The starting design was an antibody Fv modelled against the helices of an Hpt domain-containing protein from Tateyamaria. No binding measurements enter this account; every structure and outcome is a prediction. Residues are numbered sequentially along each chain.

Target: MAIDHDALKKLLDIVGGDPEDLAEFIEDFIEIAPNLVAEMRDGSSAADWEKVRIAAHTLKSNAKDLGAPDLSELSKALEDQCKTGNTAESVVLIDQIAAQTTAATAGLSEIDPATL

Starting design: VH: DVQLQESGPSLVKPSQTLSLTCSVTGDSDSLDMWSWIRKFPGNRLEYMGYVSYNGIASYNPSLKSRISITRDTSKNQYYLDLNSVTTEDTATYYCANYDYEYWGQGTLVTVSA VL: DIVLTQSPATLSVTPGNSVSLSCRASQSIFNLLHWYQQKSHESPRLLIKYAAILESGIPSRFRGRGRGTRFRLSINSVETEDFGMYFCQQAYSIPWTFGGGTKLEIK

Predicted complex (target, then binder):
């Protein structure tokens, strides 16, 4: 999965221009993203769609900033399902989000912020 | 750009219902969840709740028995009702979008006999 | 509820000097912390999202750092327009909660 390097360059500027700060934000995402997917699975299993929506909203925003637009779009779709109550296919969408989360974190872990 | 404006009474008597309106203007098509926040004397901020585009609301548990947040999408207005107020509800009340990117100007509501 | 403790409560500074404000969470919130500024007679203004992401239009002298339970907001070379209240807010678990604030005032 390709990470949008232009998005990362913009994020570098937004976090203050220090590559170490961007590296920390990337590491924070790699840590939180699996937890957000776990929140989605737990919420779906308990029919707690507000929990699922909150996790999807967070992942959508972070994935967009970090140059993972496919993950961001999937996360937006899950958030919209929760808002409208059209959640019959949510398990399939959560599985797709989990796969894209793995791909995005793997791609981000290969980025050297100092070379942007 | 999005603009929010709170309106309602500035003085409410204890045991009454505090009712406020948030009016939203500008390019708000992508914004569909709206929050109420209040700031007490002494600068303590409290999340009160939010309402989604379909009218489903979520409330701070500390207020759940007294609070109602509703919307009228045809007027692009959002409403706060806080029942059975006491002097402890004296605060500046703000509306904002869910992500707190846009805030209204705030309206001071004093609860006093 | 997640408690956010801000320190110091008041910070007196001469313009041109740099300052750092602390926010501590009662449990890990990862980087799901936002910072707001509120000047006298104004509404709160979002400064920083997710501990470190500067909101559009906010001067680069503002910086956020932190993760887990410990967060800091730094202002490099404070300007006169920076005086006012600063709040942190956690976005990890409903109900969202705010810190008690730090007042930045002229020395």
């Amino acid at each position: 999965m390709a990470i949008d390097h232009d998005a990362l360059k913009k994020l570098l500027d937004i976090v203050g221009g220090d590559p170490e700060d961007l590296a920390e934000f990337i590491e924070d995402f790699i840590e939180i993203a699996p937890n957000l997917v776990a929140e989605m699975r737990d919420g779906s299993s308990a029919a707690d769609w507000e929990k699922v929506r909150i996790a999807a909203h967070t992942l959508k925003s972070n994935a967009k900033d970090l140059g993972a637009p496919d993950l961001s779009e999937l996360s937006k779709a899950l958030e919209d399902q929760c808002k409208t109550g059209n959640t019959a296919e949510s398990v399939v969408l959560i599985d797709q989000i989990a796969a894209q989360t793995t791909a995005a974190t793997a791609g981000l872990s290969e980025i050297d912020p100092a070379t942007l | 750009d999005v603009q929010l404006q709170e309106s309602g009474p500035s003085l409410v008597k204890p045991s009454q219902t505090l009712s406020l309106t948030c009016s939203v203007t500008g390019d708000s098509d992508s914004l569909d969840m709206w929050s109420w926040i209040r700031k007490f004397p002494g600068n303590r901020l409290e999340y009160m709740g939010y309402v989604s585009y379909n009218g489903i609301a979520s409330y701070n548990p500390s207020l759940k028995s007294r609070i109602s947040i509703t919307r009228d999408t045809s007027k692009n207005q959002y409403y706060l009702d806080l029942n059975s107020v006491t002097t402890e509800d004296t605060a500046t009340y703000y509306c904002a979008n869910y992500d707190y990117e846009y805030w209204g100007q705030g309206t001071l509501v004093t609860v006093s006999a | 509820d997640i408690v956010l403790t801000q320190s110091p409560a008041t910070l007196s500074v001469t313009p041109g000097n740099s300052v750092s404000l602390s926010c501590r969470a009662s449990q890990s919130i990862f980087n799901l912390l936002h910072w707001y500024q509120q000047k006298s007679h104004e509404s709160p203004r979002l400064l920083i999202k997710y501990a470190a992401i500067l909101e559009s239009g906010i001067p680069s002298r503002f910086r956020g750092r932190g993760r887990g339970t410990r967060f800091r907001l730094s202002i490099n070379s404070v300007e006169t327009e920076d005086f006012g209240m600063y709040f942190c807010q956690q976005a990890y678990s409903i109900p969202w909660t705010f810190g008690g604030g730090t007042k930045l005032e002229i020395k």

The heavy-chain loops faced target Glu50, Arg53, His57 and Lys83. The light-chain loops covered a largely nonpolar surface including target Leu11, Ile14, Phe25, Ile32 and Ile54, while three light-chain framework arginines paired with acidic residues nearby.

## Trial 1: light-chain positions 30 and 32

Light-chain p.Phe30Tyr and p.Leu32Phe altered two CDR-L1 residues: Phe30 had rested against target Glu31, Ile32 and Asn35, and Leu32 against target Ile32 and Thr58. Introducing both brought a steep decline in predicted binding. No reliable pose emerged, and either larger side chain could have been responsible.

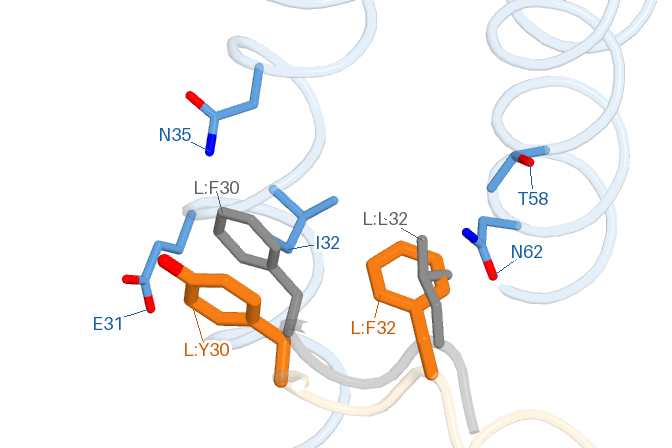
Light-chain p.Phe30Tyr and p.Leu32Phe (old side chains gray, new orange) beside target Glu31, Ile32, Asn35 and Thr58 (blue). These views use one predicted model apiece and draw its polar contacts as dashes; the text counts only contacts that most of the models share.

## Trial 2: heavy-chain 33 and light-chain 50

Heavy-chain p.Met33Leu replaced a residue touching target Arg53 and Lys83, and light-chain p.Tyr50Phe one touching target Phe25 and Ser61. Carrying both, the Fv was predicted to bind about as well as the starting design, which was retained. Both replacements kept those contacts, suggesting that the tyrosine hydroxyl was dispensable. Target Lys83 exchanged its salt bridge with heavy-chain Asp32 for a hydrogen bond to the heavy-chain Leu31 backbone.

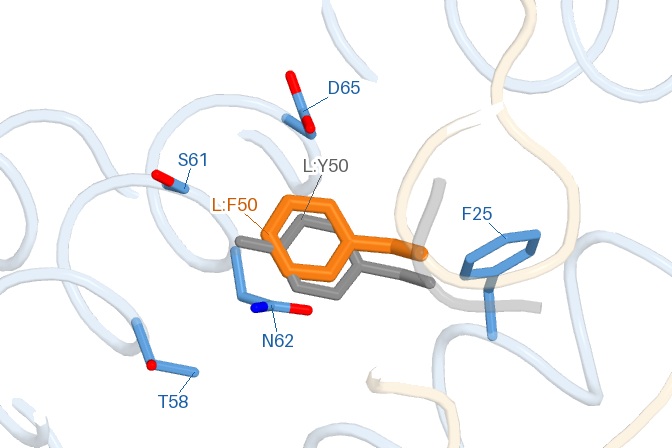
Light-chain p.Tyr50Phe with target Phe25 and Ser61.

## Trial 3: heavy-chain 98 and light-chain 31

Heavy-chain p.Tyr98Trp was paired with light-chain p.Asn31Val. Tyr98, in CDR-H3, had hydrogen-bonded to target Arg53 and leaned on target His57; Asn31 had touched target Asp28. Modelling suggested that the Fv lost much of its affinity. Its placement became uncertain, perhaps through the bulkier ring or the nonpolar valine beside a carboxylate.

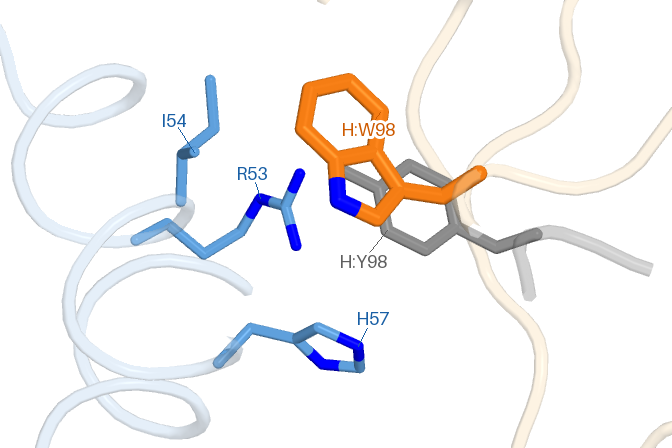
Heavy-chain p.Tyr98Trp with target Arg53, Ile54 and His57.

## Trial 4: light-chain position 32

Light-chain p.Leu32Phe was tried alone, at the contact with target Ile32 and Thr58. Its introduction sharply reduced predicted binding and left no dependable pose. This mutation was therefore sufficient to explain the first trial, plausibly because a rigid ring did not fit the leucine's space.

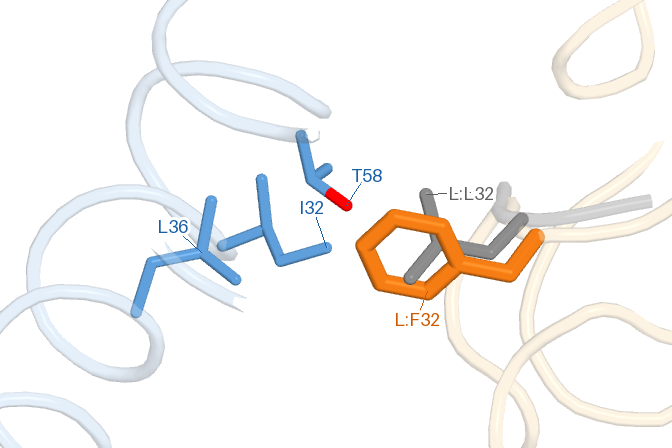
Light-chain p.Leu32Phe overlaid on the earlier pose, with target Ile32, Leu36 and Thr58.

## Trial 5: light-chain position 30

Light-chain p.Phe30His changed the ring lying against target Glu31, Ile32 and Asn35. With histidine, the Fv was expected to be a far weaker binder than the best design so far. It could not be placed with confidence; a smaller, polar ring presumably covered target Ile32 poorly.

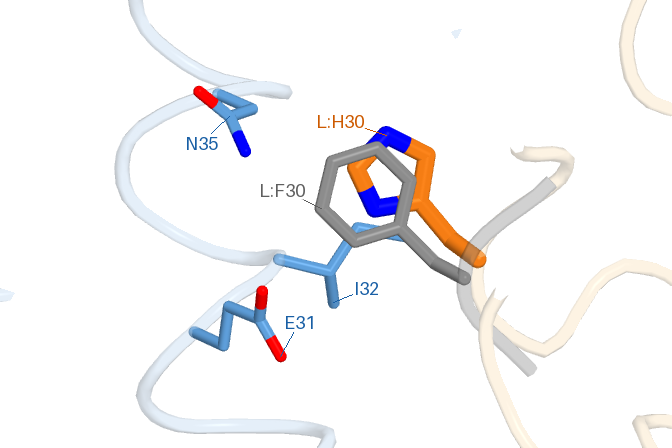
Light-chain p.Phe30His overlaid on the earlier pose, with target Glu31, Ile32 and Asn35.

## Trial 6: heavy-chain position 32

Heavy-chain p.Asp32Val removed the CDR-H1 carboxylate paired with target Lys83. Modelling indicated a large loss of affinity, with no trustworthy pose. The missing charge may have contributed, but trial 2 had lost this salt bridge without evident cost, so valine may also have disturbed the loop.

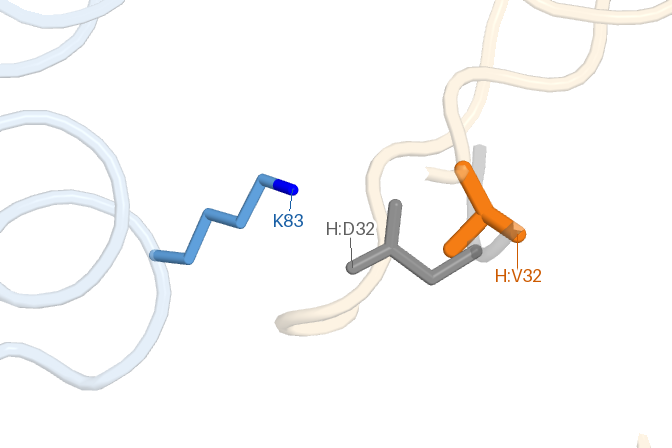
Heavy-chain p.Asp32Val overlaid on the earlier pose, with target Lys83.

## Trial 7: heavy-chain 98 and light-chain 94

Heavy-chain p.Tyr98Leu replaced the ring at target Arg53 and His57, while light-chain p.Ile94Phe enlarged a CDR-L3 residue touching target Ile54. Together they brought a severe decline in predicted binding. No convincing pose remained, and neither mutation could be singled out.

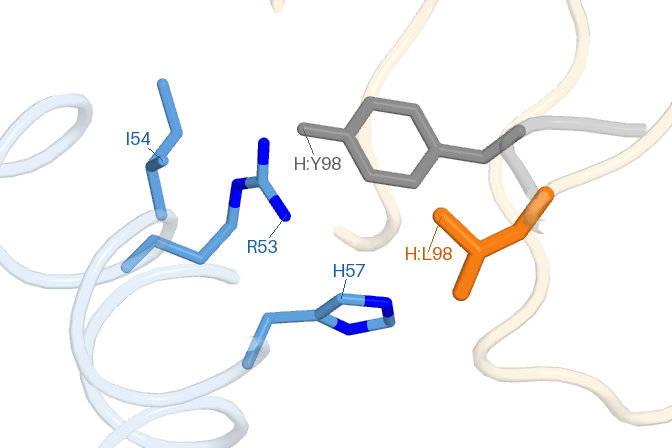
Heavy-chain p.Tyr98Leu overlaid on the earlier pose, with target Arg53, Ile54 and His57.

## Trial 8: light-chain position 32

Light-chain p.Leu32Tyr put a phenol in place of the leucine touching target Ile32 and Thr58. Carrying it, the Fv was predicted to bind far more weakly. As with phenylalanine, the pose was unresolved, strengthening the inference that aromatic rings were too bulky here.

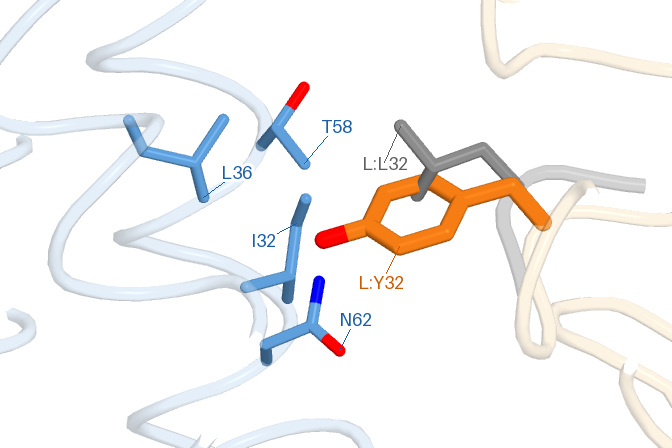
Light-chain p.Leu32Tyr with target Ile32, Leu36 and Thr58.

## Trial 9: light-chain position 96

Light-chain p.Trp96Leu shrank a CDR-L3 residue resting on target Ile54. Modelling suggested that affinity fell greatly, and gave no secure placement. Leucine probably could not fill the space occupied by the broad indole.

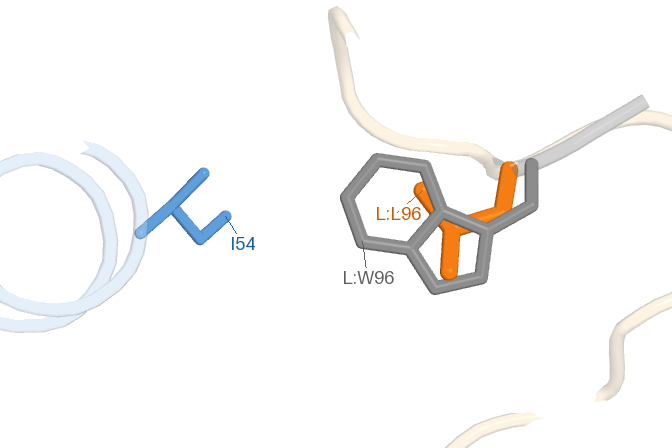
Light-chain p.Trp96Leu with target Ile54.

## Trial 10: heavy-chain 33 and light-chain 94

Heavy-chain p.Met33Glu placed an acid where methionine had touched target Arg53 and Lys83, and light-chain p.Ile94Leu reshaped the contact with target Ile54. Introducing both gave a large improvement in predicted binding, making this the best design so far.

Glu33 formed a salt bridge with target Arg53 and still touched Lys83, while Leu94 reached target Glu50 as well as Ile54. Heavy-chain Ser58 gained a hydrogen bond to target Glu50, and heavy-chain Tyr98 lost its bond to target Arg53. Charge complementarity was a plausible cause, although neither mutation was tested alone.

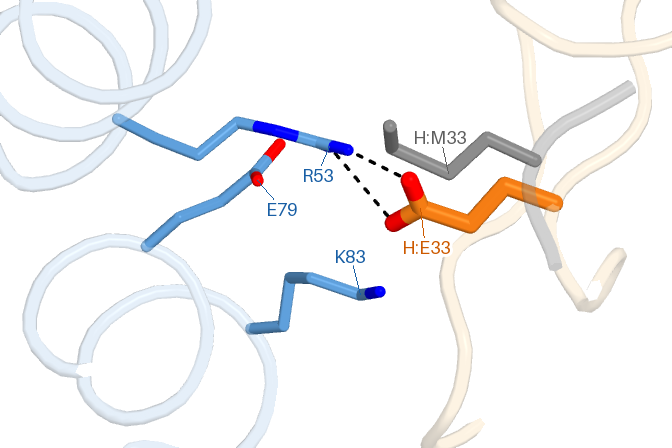
Heavy-chain p.Met33Glu with target Arg53, Glu79 and Lys83.

## Trial 11: light-chain positions 53 and 94

Light-chain p.Ile53Phe and p.Leu94Lys were added to the new design, in which Ile53 of CDR-L2 touched target Leu11, Ile14, Phe25 and Asp65, and Leu94 touched target Glu50 and Ile54. Carrying them, the Fv was expected to bind far more weakly than the best design so far. Lys94 paired with target Glu50 but left Ile54, and Phe53 lost target Ile14 and Phe25. Neighbouring contacts also shifted, and the new salt bridge apparently could not offset the lost nonpolar packing.

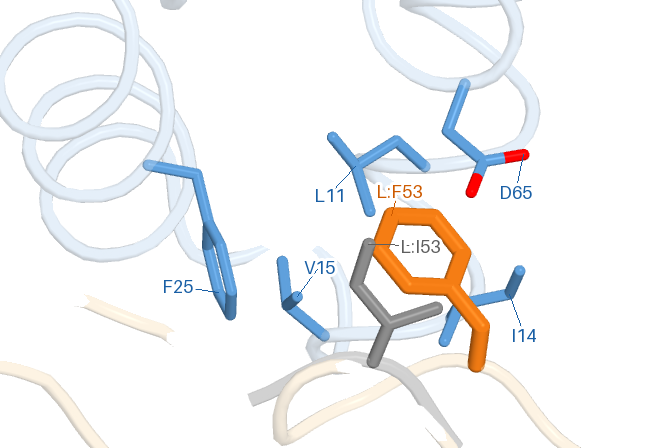
Light-chain p.Ile53Phe with target Leu11, Ile14, Phe25 and Asp65.

## Trial 12: heavy-chain position 58

Heavy-chain p.Ser58Tyr enlarged the CDR-H2 residue hydrogen-bonded to target Glu50. Modelling pointed to a heavy loss of affinity. Tyrosine made no lasting target contact, and the salt bridge from heavy-chain Asp32 to target Lys83 again gave way to a backbone hydrogen bond. The ring was probably too long to position its hydroxyl as serine had.

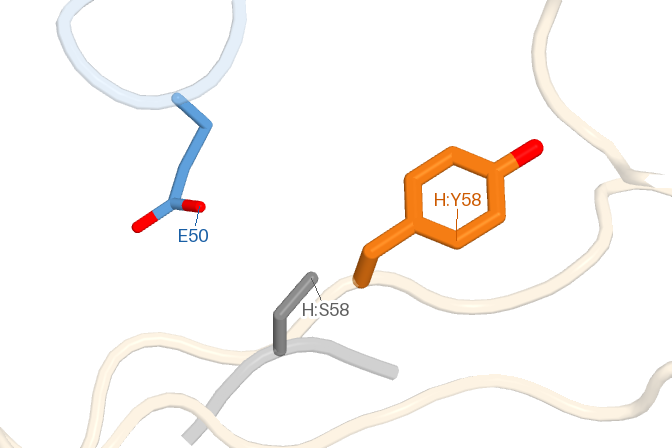
Heavy-chain p.Ser58Tyr with target Glu50.

## Trial 13: light-chain position 50

Light-chain p.Tyr50Asn removed the ring lying against target Phe25 and Ser61. The result was a decline in predicted binding. Asparagine kept only the Phe25 contact, and light-chain Arg63 lost a salt bridge with target Asp18. Since phenylalanine had been tolerated in trial 2, the ring seemed to matter more than polarity.

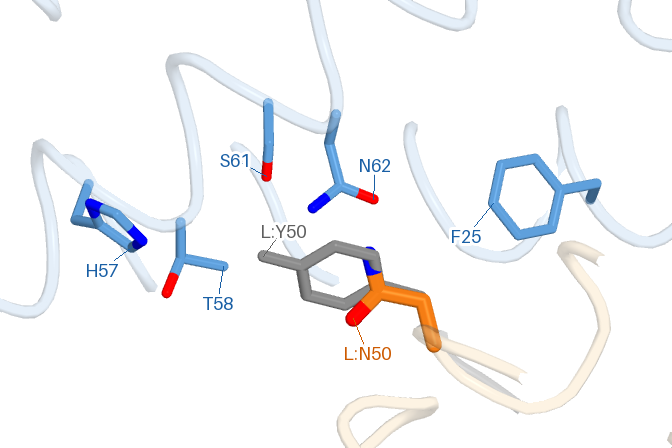
Light-chain p.Tyr50Asn with target Phe25 and Ser61.

## Trial 14: light-chain position 53

Light-chain p.Ile53Met unbranched the side chain touching target Leu11, Ile14, Phe25 and Asp65. Carrying it, the Fv was predicted to be a stronger binder and became the best design so far. The unchanged contacts did not explain the gain, though flexible methionine may have fitted this patch more closely.

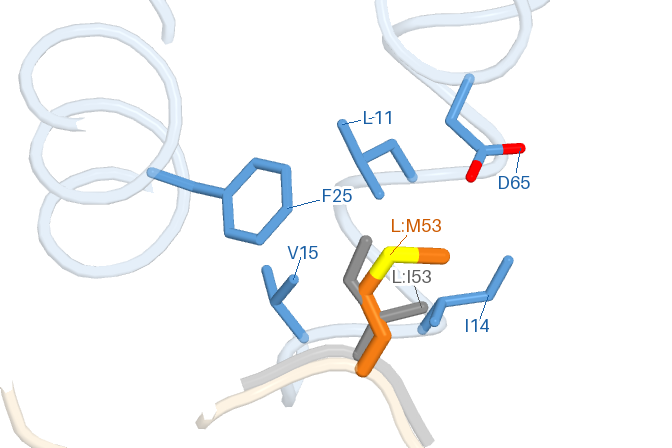
Light-chain p.Ile53Met with target Leu11, Ile14, Phe25 and Asp65.

## Trial 15: light-chain position 30

Light-chain p.Phe30Met replaced the ring against target Glu31, Ile32 and Asn35 with a flexible chain. Modelling suggested that the Fv lost affinity, and the mutation was not kept. Methionine retained target Ile32 and Asn35 and exchanged Glu31 for Leu36, while light-chain Leu32 lost target Ile32 and heavy-chain Ser58 lost target Glu50. Together with the histidine result, this implied a preference for a nonpolar ring.

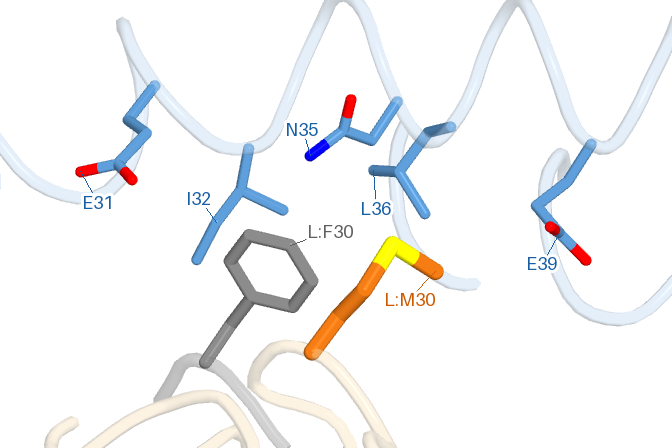
Light-chain p.Phe30Met with target Glu31, Ile32, Asn35 and Leu36.

## What the predictions favoured

The best design overall came from trial 14 and carried heavy-chain p.Met33Glu with light-chain p.Ile53Met and p.Ile94Leu. Its modelled interface was well defined, and its predicted binding far exceeded that of the starting design.

Final design: VH: DVQLQESGPSLVKPSQTLSLTCSVTGDSDSLDEWSWIRKFPGNRLEYMGYVSYNGIASYNPSLKSRISITRDTSKNQYYLDLNSVTTEDTATYYCANYDYEYWGQGTLVTVSA VL: DIVLTQSPATLSVTPGNSVSLSCRASQSIFNLLHWYQQKSHESPRLLIKYAAMLESGIPSRFRGRGRGTRFRLSINSVETEDFGMYFCQQAYSLPWTFGGGTKLEIK

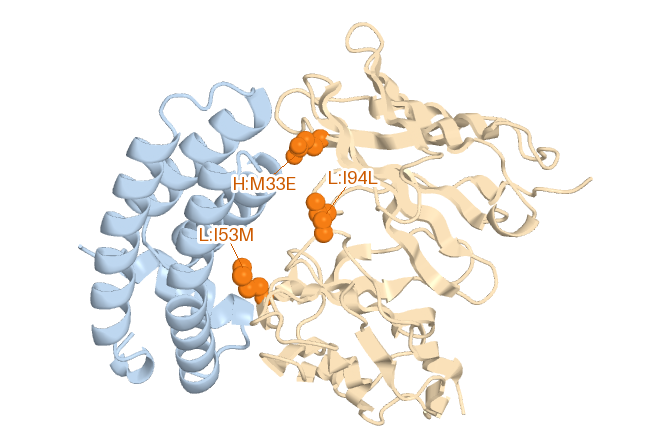
The final complex, with the target pale blue, the Fv pale orange and the mutated side chains as orange spheres.

On the heavy-chain side, the predictions favoured polar complementarity: acids at positions 32 and 33 facing target Lys83 and Arg53, and a small hydrogen-bonding residue at 58 facing target Glu50. Tyr98 remained the best-supported choice against target Arg53 and His57, although its replacements were only tested alongside other mutations.

On the light-chain side, they favoured closely fitted nonpolar residues: Phe30 and Leu32 around target Ile32, an aromatic ring at 50 and methionine at 53 around target Phe25, and Leu94 and Trp96 on target Ile54. Framework Arg63, Arg65 and Arg67 paired with target Asp21, Glu24, Glu27 and Asp28, but were never varied. The predictions argued against aromatic bulk at light-chain 32 or heavy-chain 58, valine at heavy-chain 32, smaller or more polar substitutes for the light-chain rings at 30, 50 and 96, and, more tentatively, trading nonpolar packing for a salt bridge.